Q: What is the starting design, and how does it sit? The target is the molybdopterin synthase sulfur carrier subunit from Gammaproteobacteria, and the binder is a nanobody.

Target: MTIKLCFFARFREKLAINEESYTLESTTCTVEQLLMQLAARGEVWSSLFDGSQNVLVAINQNMATLTSSVSDGDEVAFFPPVTGG

Starting nanobody: DVQLVESGGGLVQAGGSLRLSCAASGFTEGITILYWGRQAPGKGREWVSGINHDGSAKAYASSVKGRFTISRDNAKNTLYLQMNNLKPEDTALYYCVKQDLYTDPDTGVITFTNYWGQGTQVTVSS

Predicted complex (target, then binder):
Amino acid sequence: MTIKLCFFARFREKLAINEESYTLESTTCTVEQLLMQLAARGEVWSSLFDGSQNVLVAINQNMATLTSSVSDGDEVAFFPPVTGG
Amino acid sequence: DVQLVESGGGLVQAGGSLRLSCAASGFTEGITILYWGRQAPGKGREWVSGINHDGSAKAYASSVKGRFTISRDNAKNTLYLQMNNLKPEDTALYYCVKQDLYTDPDTGVITFTNYWGQGTQVTVSS
Repeated sequence: MTIKLCFFARFREKLAINEESYTLESTTCTVEQLLMQLAARGEVWSSLFDGSQNVLVAINQNMATLTSSVSDGDEVAFFPPVTGG
Repeated sequence: DVQLVESGGGLVQAGGSLRLSCAASGFTEGITILYWGRQAPGKGREWVSGINHDGSAKAYASSVKGRFTISRDNAKNTLYLQMNNLKPEDTALYYCVKQDLYTDPDTGVITFTNYWGQGTQVTVSS
């Protein structure tokens, strides 16, 4: 499957990209699995997705959970939570 | 308390194999990713391999893909790393990490609670 990854705020800044066309061989993928795959890319990706950063994930502009499924052609957005501190 | 104990490290010649184990004890519920990291002397930590909560997905750093195999036994709360065709550049302290993941139902924020093992030394001689 192929999805569009979109990165905002510190994710966009650290990665120096705002979007990426991302291809998976499987036909199924959850948000949990996607986060792990991104961490496996190493370097900056690990520092963003290895659990050192809280994250909000949206699929096609709808808030997602860890068990939400990602489908072919989906837009998956990553951004930090708004903090009052 | 959550405790993680790695074992199976040692000295091995290049081309050899080792199998690492990470025994987890303490409370473990919900969605948990387990992964192996490593740290070579004088270098930063490197993400090596991970496996999701039910073992349905595995990921590998490009430097180890095809040589390392991750697995987990949830009944025993144990994580494994089979390392084949070891190279001198694989020399490092290998540690396991337990990541408890939680999605806040009100805010949607995904948070991680990470627990770290002490590590087991792997040394690959040329």

A: All structures and outcomes here are computed predictions, with no laboratory measurement behind them. Numbering runs sequentially along each chain.

The nanobody's CDR1, CDR2 and framework Trp47 cover a target helix bearing Glu32, Gln33, Met36 and Gln37. In CDR3, Ile110 nestles among the target's Leu35, Val55, Val57 and Leu66 and forms a backbone hydrogen bond with Val55. Binder Gln99 and Asn114 hydrogen-bond to the backbone of target Asp50, in a loop.

Q: How does Y35L/T103H/N114E fare?

A: Predicted affinity is far lower, so the starting design remains the baseline. There, binder Tyr35 grazes target Asp50, while Thr103 and Asn114 hydrogen-bond to the target backbone at Leu66 and Asp50. The mutant cannot be placed reliably, and no single substitution can be blamed.

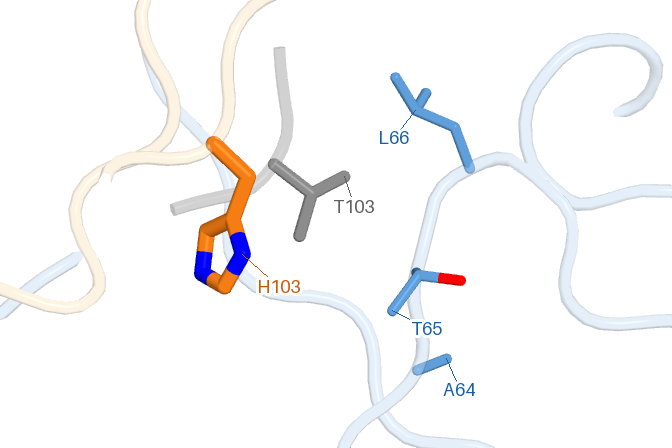
T103H is overlaid on the earlier pose near target Ala64, Thr65 and Leu66, with the old side chain gray, the new one orange and target residues blue. Dashes in these pictures mark polar contacts in a single prediction; the discussion ignores those that don't recur across predictions.

Q: What about K58Q/A59Y in CDR2?

A: It is predicted to weaken binding. Tyr59 keeps alanine's contacts with target Met36 and Gln37 and adds Gln33, but position 58 loses its backbone hydrogen bond to Gln37. Binder Trp47 also parts from Met36, so the larger ring may shift the fit along the helix.

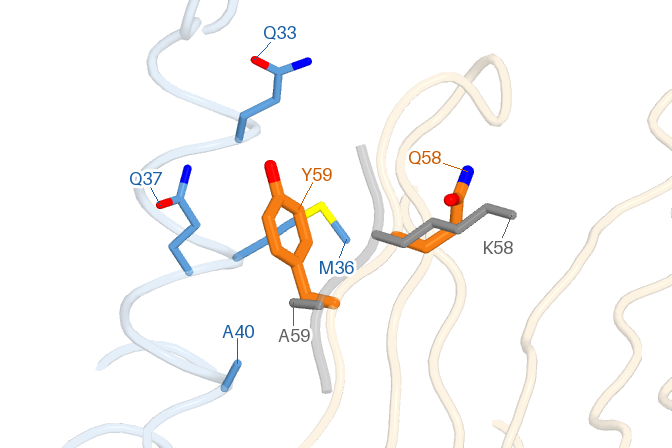
A59Y and K58Q are shown with target Gln33, Met36, Gln37 and Ala40.

Q: And G50Q/L101I?

A: The predicted effect is strongly negative. In the baseline, CDR2's Gly50 lies just within reach of target Met36, and CDR3's Leu101 rests on target Leu66. Glutamine may need room that glycine does not, but the mutant's placement is too uncertain to tell.

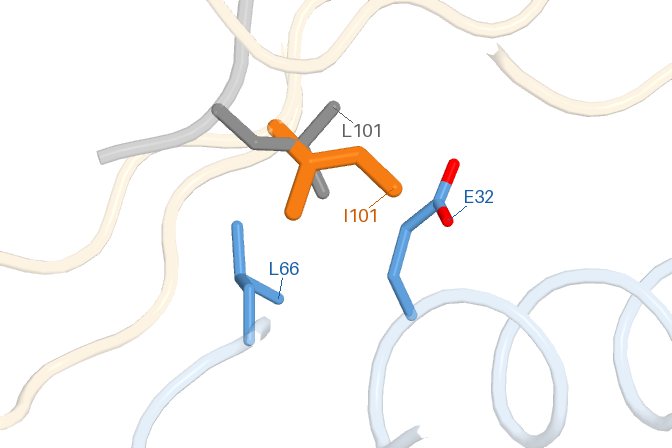
L101I appears beside target Glu32 and Leu66.

Q: What does Y35H do alone?

A: It is computed to be highly unfavorable. This CDR1 tyrosine only brushes target Asp50, yet with histidine no dependable binding arrangement emerges. The position may need a larger, more hydrophobic ring, perhaps partly to support the binder's own loops.

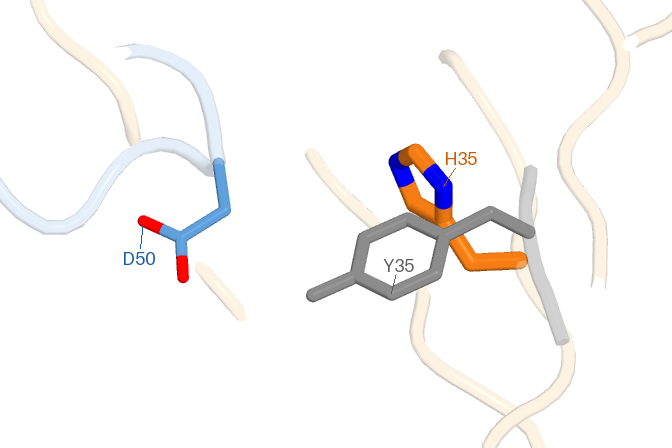
Y35H is drawn with target Asp50.

Q: How about I33F, also in CDR1?

A: Binding is predicted to weaken greatly. Phenylalanine meets target Glu32 and Met36 just as isoleucine does, so the contacts do not explain the drop.

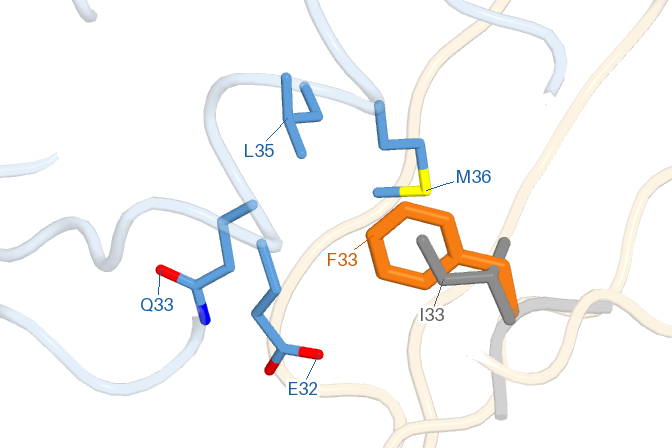
I33F is shown near target Glu32, Gln33, Leu35 and Met36.

Q: What happens with T103S in CDR3?

A: Predicted affinity is about the same, and the baseline keeps threonine. Serine preserves the contact with target Thr65 and the hydrogen bond to Leu66's backbone. The shared hydroxyl seems to matter more than threonine's methyl group.

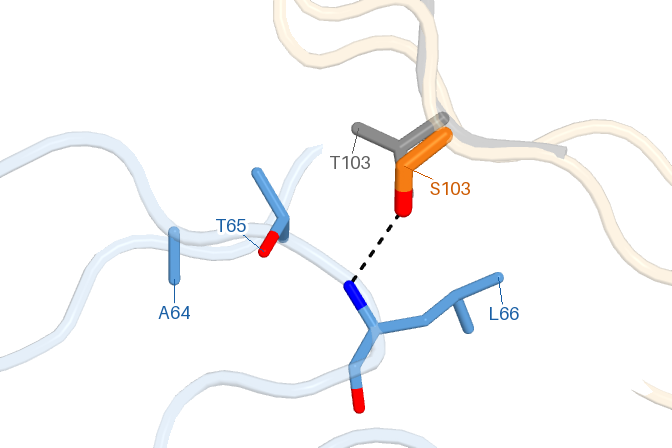
T103S appears with target Ala64, Thr65 and Leu66.

Q: And A59G/L101A/F112V?

A: This mutant is computed to be very unfavorable, and its position on the target is uncertain. All three substitutions trim interface side chains: Ala59 lies against target Met36 and Gln37, Leu101 against Leu66, and Phe112 against Gly51 and Val55. The combined loss of nonpolar surface is a plausible cause.

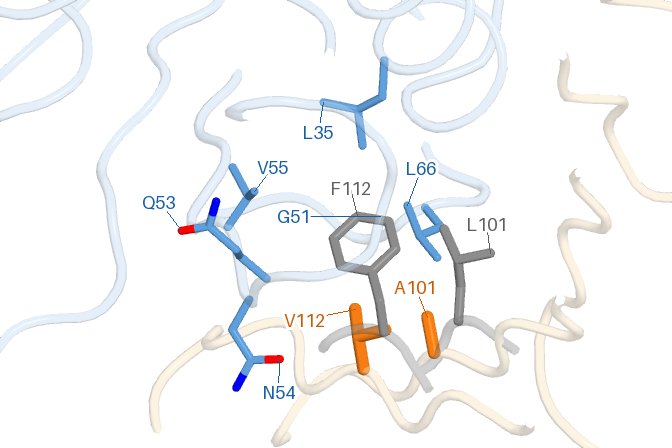
F112V and L101A are drawn with target residues including Gly51, Val55 and Leu66.

Q: What does L101M do?

A: It is predicted to strengthen binding, and this mutant becomes the baseline. Met101 retains leucine's contact with target Leu66 and also reaches Glu32, although binder Ile110 loses touch with target Leu35. A longer, unbranched side chain probably spans the gap between the target's loop and helix more easily.

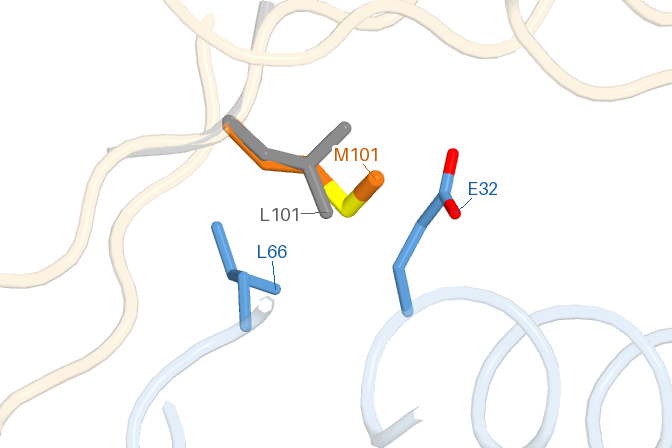
L101M is shown with target Glu32 and Leu66.

Q: How does I33L/G50L compare with that?

A: Predicted affinity is much lower. Baseline Ile33 touches target Glu32 and Met36, with Gly50 also near Met36, but the mutant has no trustworthy placement. Replacing Gly50 again accompanies a large loss, which suggests crowding, though neither mutant isolates it.

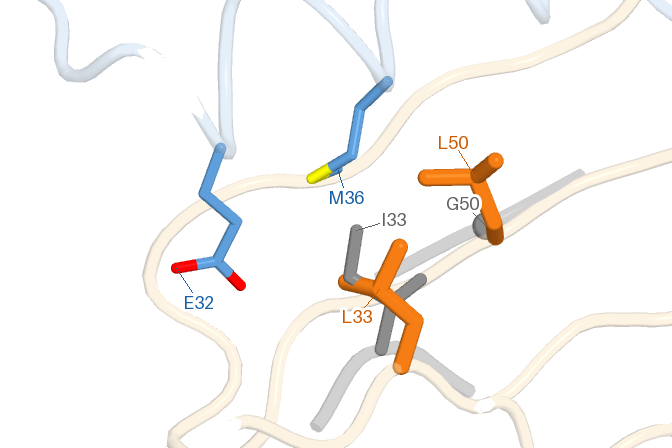
I33L and G50L appear near target Glu32 and Met36.

Q: What about I33L/Y35W/T111S?

A: The predicted effect is positive, and all three join Met101 in the baseline. Trp35 lies against target Asp50, which tyrosine only skims. Leu33 keeps target Met36 but gives up Glu32, and Ser111 has less contact than threonine with target Asn54.

The broader indole ring may supply the gain, but the credit cannot be divided. Since Leu33 is acceptable here, G50L looks the likelier problem in the previous mutant.

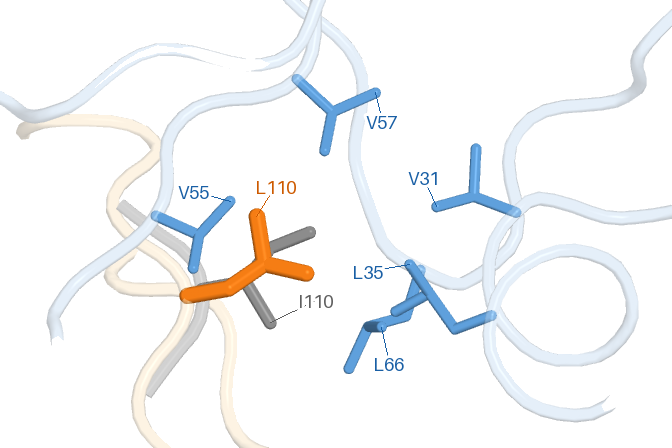
I110L is drawn with target Val31, Leu35, Val55, Val57 and Leu66.

Q: And I110L/N114D, made on the earlier baseline that carries only L101M?

A: It is predicted to weaken binding sharply and is not carried forward. Leu110 keeps isoleucine's backbone bond to target Val55 and its contacts with Val55, Val57 and Leu66. Asp114 loses asparagine's hydrogen bond to the backbone of target Asp50, and binder His53 loses one to target Glu32. Repulsion between the two aspartates is plausible, though leucine's shape could also contribute.

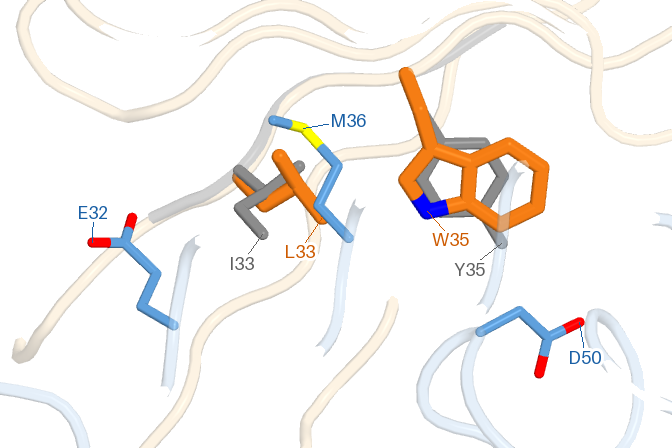
I33L and Y35W are shown with target Glu32, Met36 and Asp50.

Q: On the baseline with I33L/Y35W/L101M/T111S, what does F112Q do?

A: Predicted affinity is essentially unchanged, so phenylalanine stays. Its ring lies along target Gly51, Gln53, Asn54 and Val55. Gln112 keeps the Gly51 contact and hydrogen-bonds with Gln53 and Asn54, so polar bonds may compensate for the lost ring on this loop.

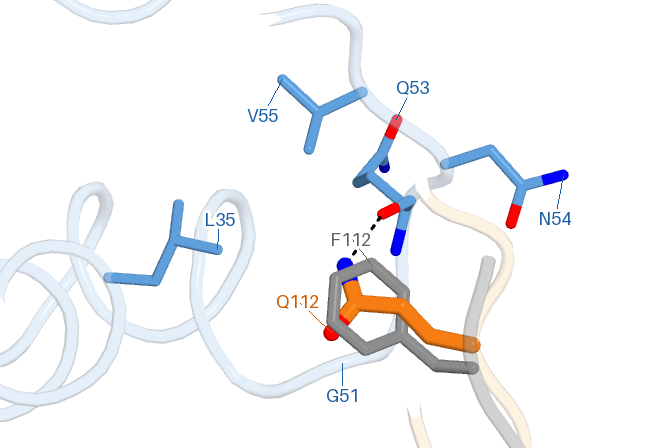
F112Q appears with target Leu35, Gly51, Gln53, Asn54 and Val55.

Q: How about N114W in CDR3?

A: It is computed to be strongly unfavorable. Tryptophan leans on target Phe49 and Asp50, and the hydrogen bond moves from Asp50's backbone to Phe49's. Elsewhere, binder Trp47 and Lys58 lose their contacts with target Met36 and Gln37. Accommodating the bulky ring may disturb the fit on the helix.

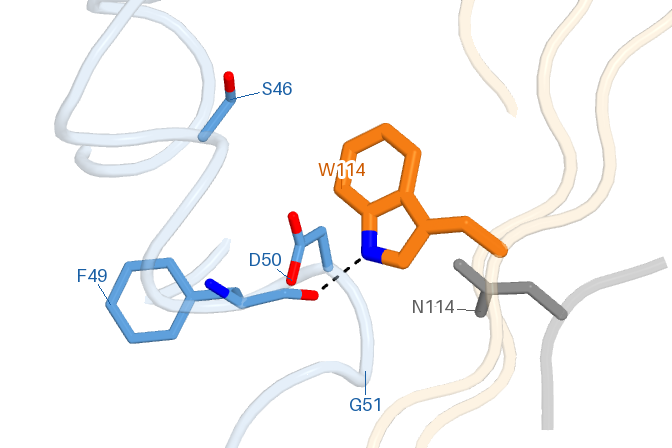
N114W is drawn near target Ser46, Phe49, Asp50 and Gly51.

Q: And L33W/F112T?

A: Predicted affinity is lower. Trp33 keeps target Met36, adds Gln33 and hydrogen-bonds to Glu32, but binder Ala59 loses Met36. Of phenylalanine's partners, Thr112 retains only target Gly51. Either substitution could be responsible, though I33F also hints that position 33 suits aromatic rings poorly.

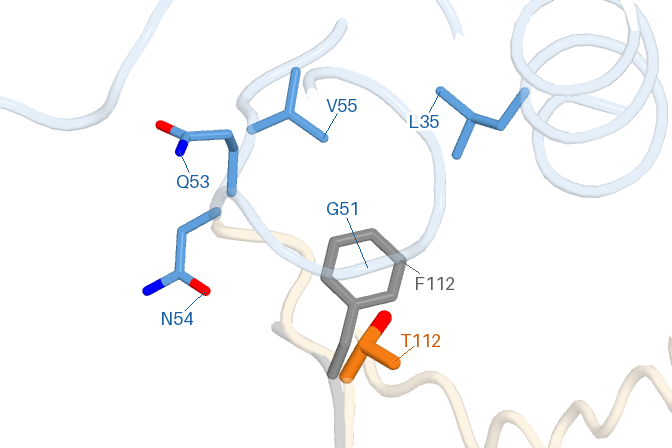
F112T is shown with target Leu35, Gly51, Gln53, Asn54 and Val55.

Q: What comes of I31L/W35L in CDR1?

A: The predicted effect is negative. Leu31 meets target Glu32 and Leu66 as isoleucine does, whereas the binder's new Leu35 loses tryptophan's contact with target Asp50. That fits a preference for a large ring at position 35, without excluding a cost from I31L.

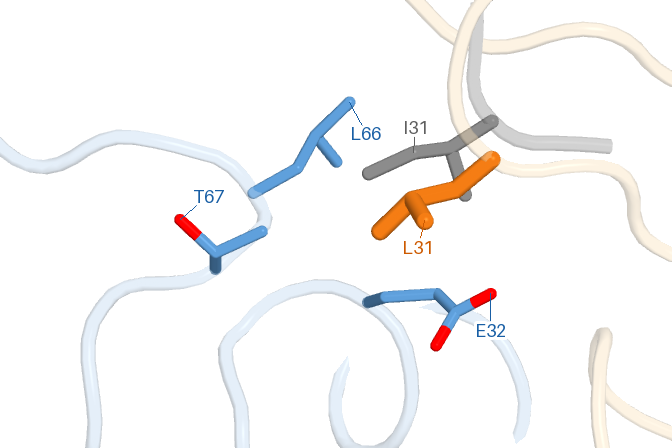
I31L appears beside target Glu32, Leu66 and Thr67.

Q: How does H53A/I110W fare?

A: Binding is predicted to be far weaker, and the mutant cannot be positioned with confidence. Alanine lacks the side chain with which His53 hydrogen-bonds to target Glu32. Tryptophan may also be too large for Ile110's place among target Val55, Val57 and Leu66.

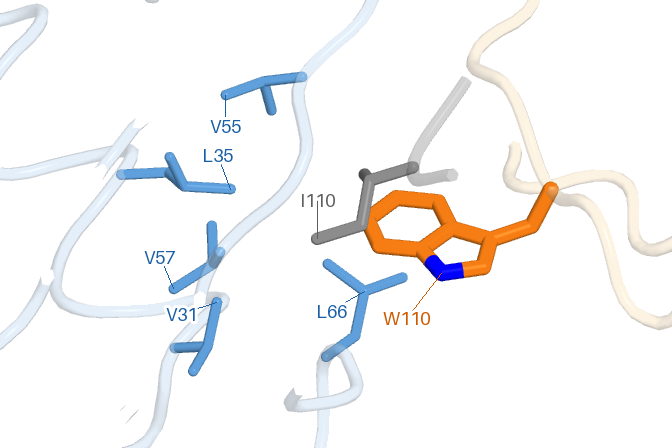
I110W is overlaid on the earlier pose with target Val31, Leu35, Val55, Val57 and Leu66.

Q: What about G108Y/F112S in CDR3?

A: The pair is computed to be favorable, and both enter the baseline. Gly108 hardly reaches the target, while Tyr108 rests against target Met63 and Thr65. Ser112 keeps only target Gly51. Meanwhile, binder Ile110 regains target Leu35, and Met101 loses target Glu32. The tyrosine's added surface is a plausible source of the gain, but neither substitution is assessed alone.

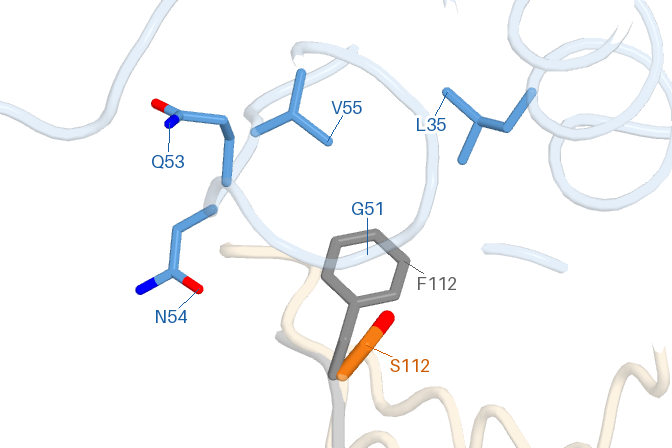
F112S is drawn with target Leu35, Gly51, Gln53, Asn54 and Val55.

Q: And Q99Y/Y102W, in the same loop?

A: Predicted affinity is far lower, so the baseline stands. Tyr99 makes fuller contact than glutamine with target Asp50 and Gly51, while Trp102, like tyrosine, only grazes target Leu66. Binder Ser112 trades its close fit against Gly51 for a hydrogen bond, His53 loses a hydrogen bond to target Glu32, and Ile110 loses target Leu35. Those losses may outweigh the local gains.

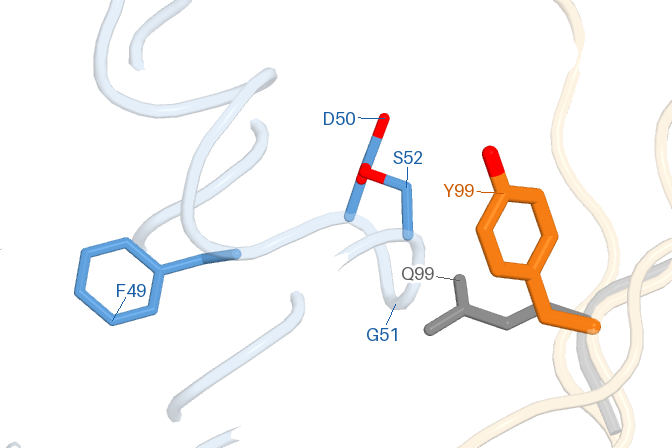
Q99Y is shown near target Phe49, Asp50, Gly51 and Ser52.

Q: Which design is best overall?

A: It carries I33L/Y35W/L101M/G108Y/T111S/F112S. Its predicted affinity is far higher than the starting design's, and its interface is modelled with confidence.

Final nanobody: DVQLVESGGGLVQAGGSLRLSCAASGFTEGITLLWWGRQAPGKGREWVSGINHDGSAKAYASSVKGRFTISRDNAKNTLYLQMNNLKPEDTALYYCVKQDMYTDPDTYVISSTNYWGQGTQVTVSS

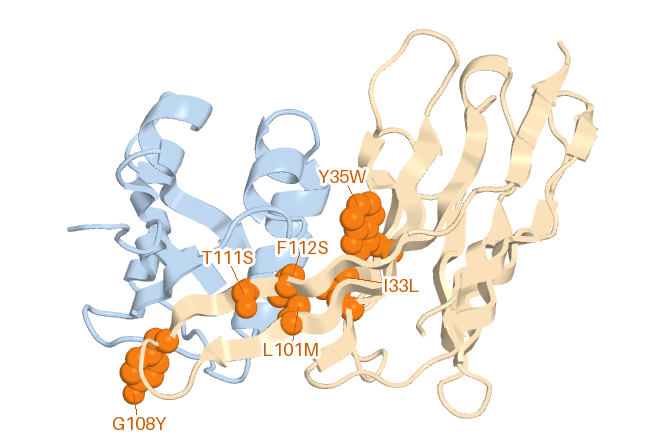
The whole final complex shows the target in pale blue and the binder in pale orange, with side chains that differ from the start as orange spheres.

Q: What does this target want from a binder?

A: Along the target helix, the predictions favor aliphatic side chains at binder positions 31 and 33, His53 bonding to Glu32, and Trp47 and a small Ala59 against Met36. Beside target Asp50, they favor a large aromatic at binder position 35 and Asn114 bonding to the backbone.

In CDR3, the favored design keeps Ile110 among the target's hydrophobic residues, with methionine at 101 and a small hydroxyl side chain at 103 near target Leu66. It pairs Tyr108, against target Met63 and Thr65, with serine at 112, a position that can accept polar side chains.

The predictions argue against phenylalanine at 33, histidine at 35 and tryptophan at 114. Less directly, from combined substitutions, they discourage acidic residues at 114, enlarging Gly50 and replacing Ile110. They also counsel caution with any bulky residue that gains local contacts while loosening the hold on the helix.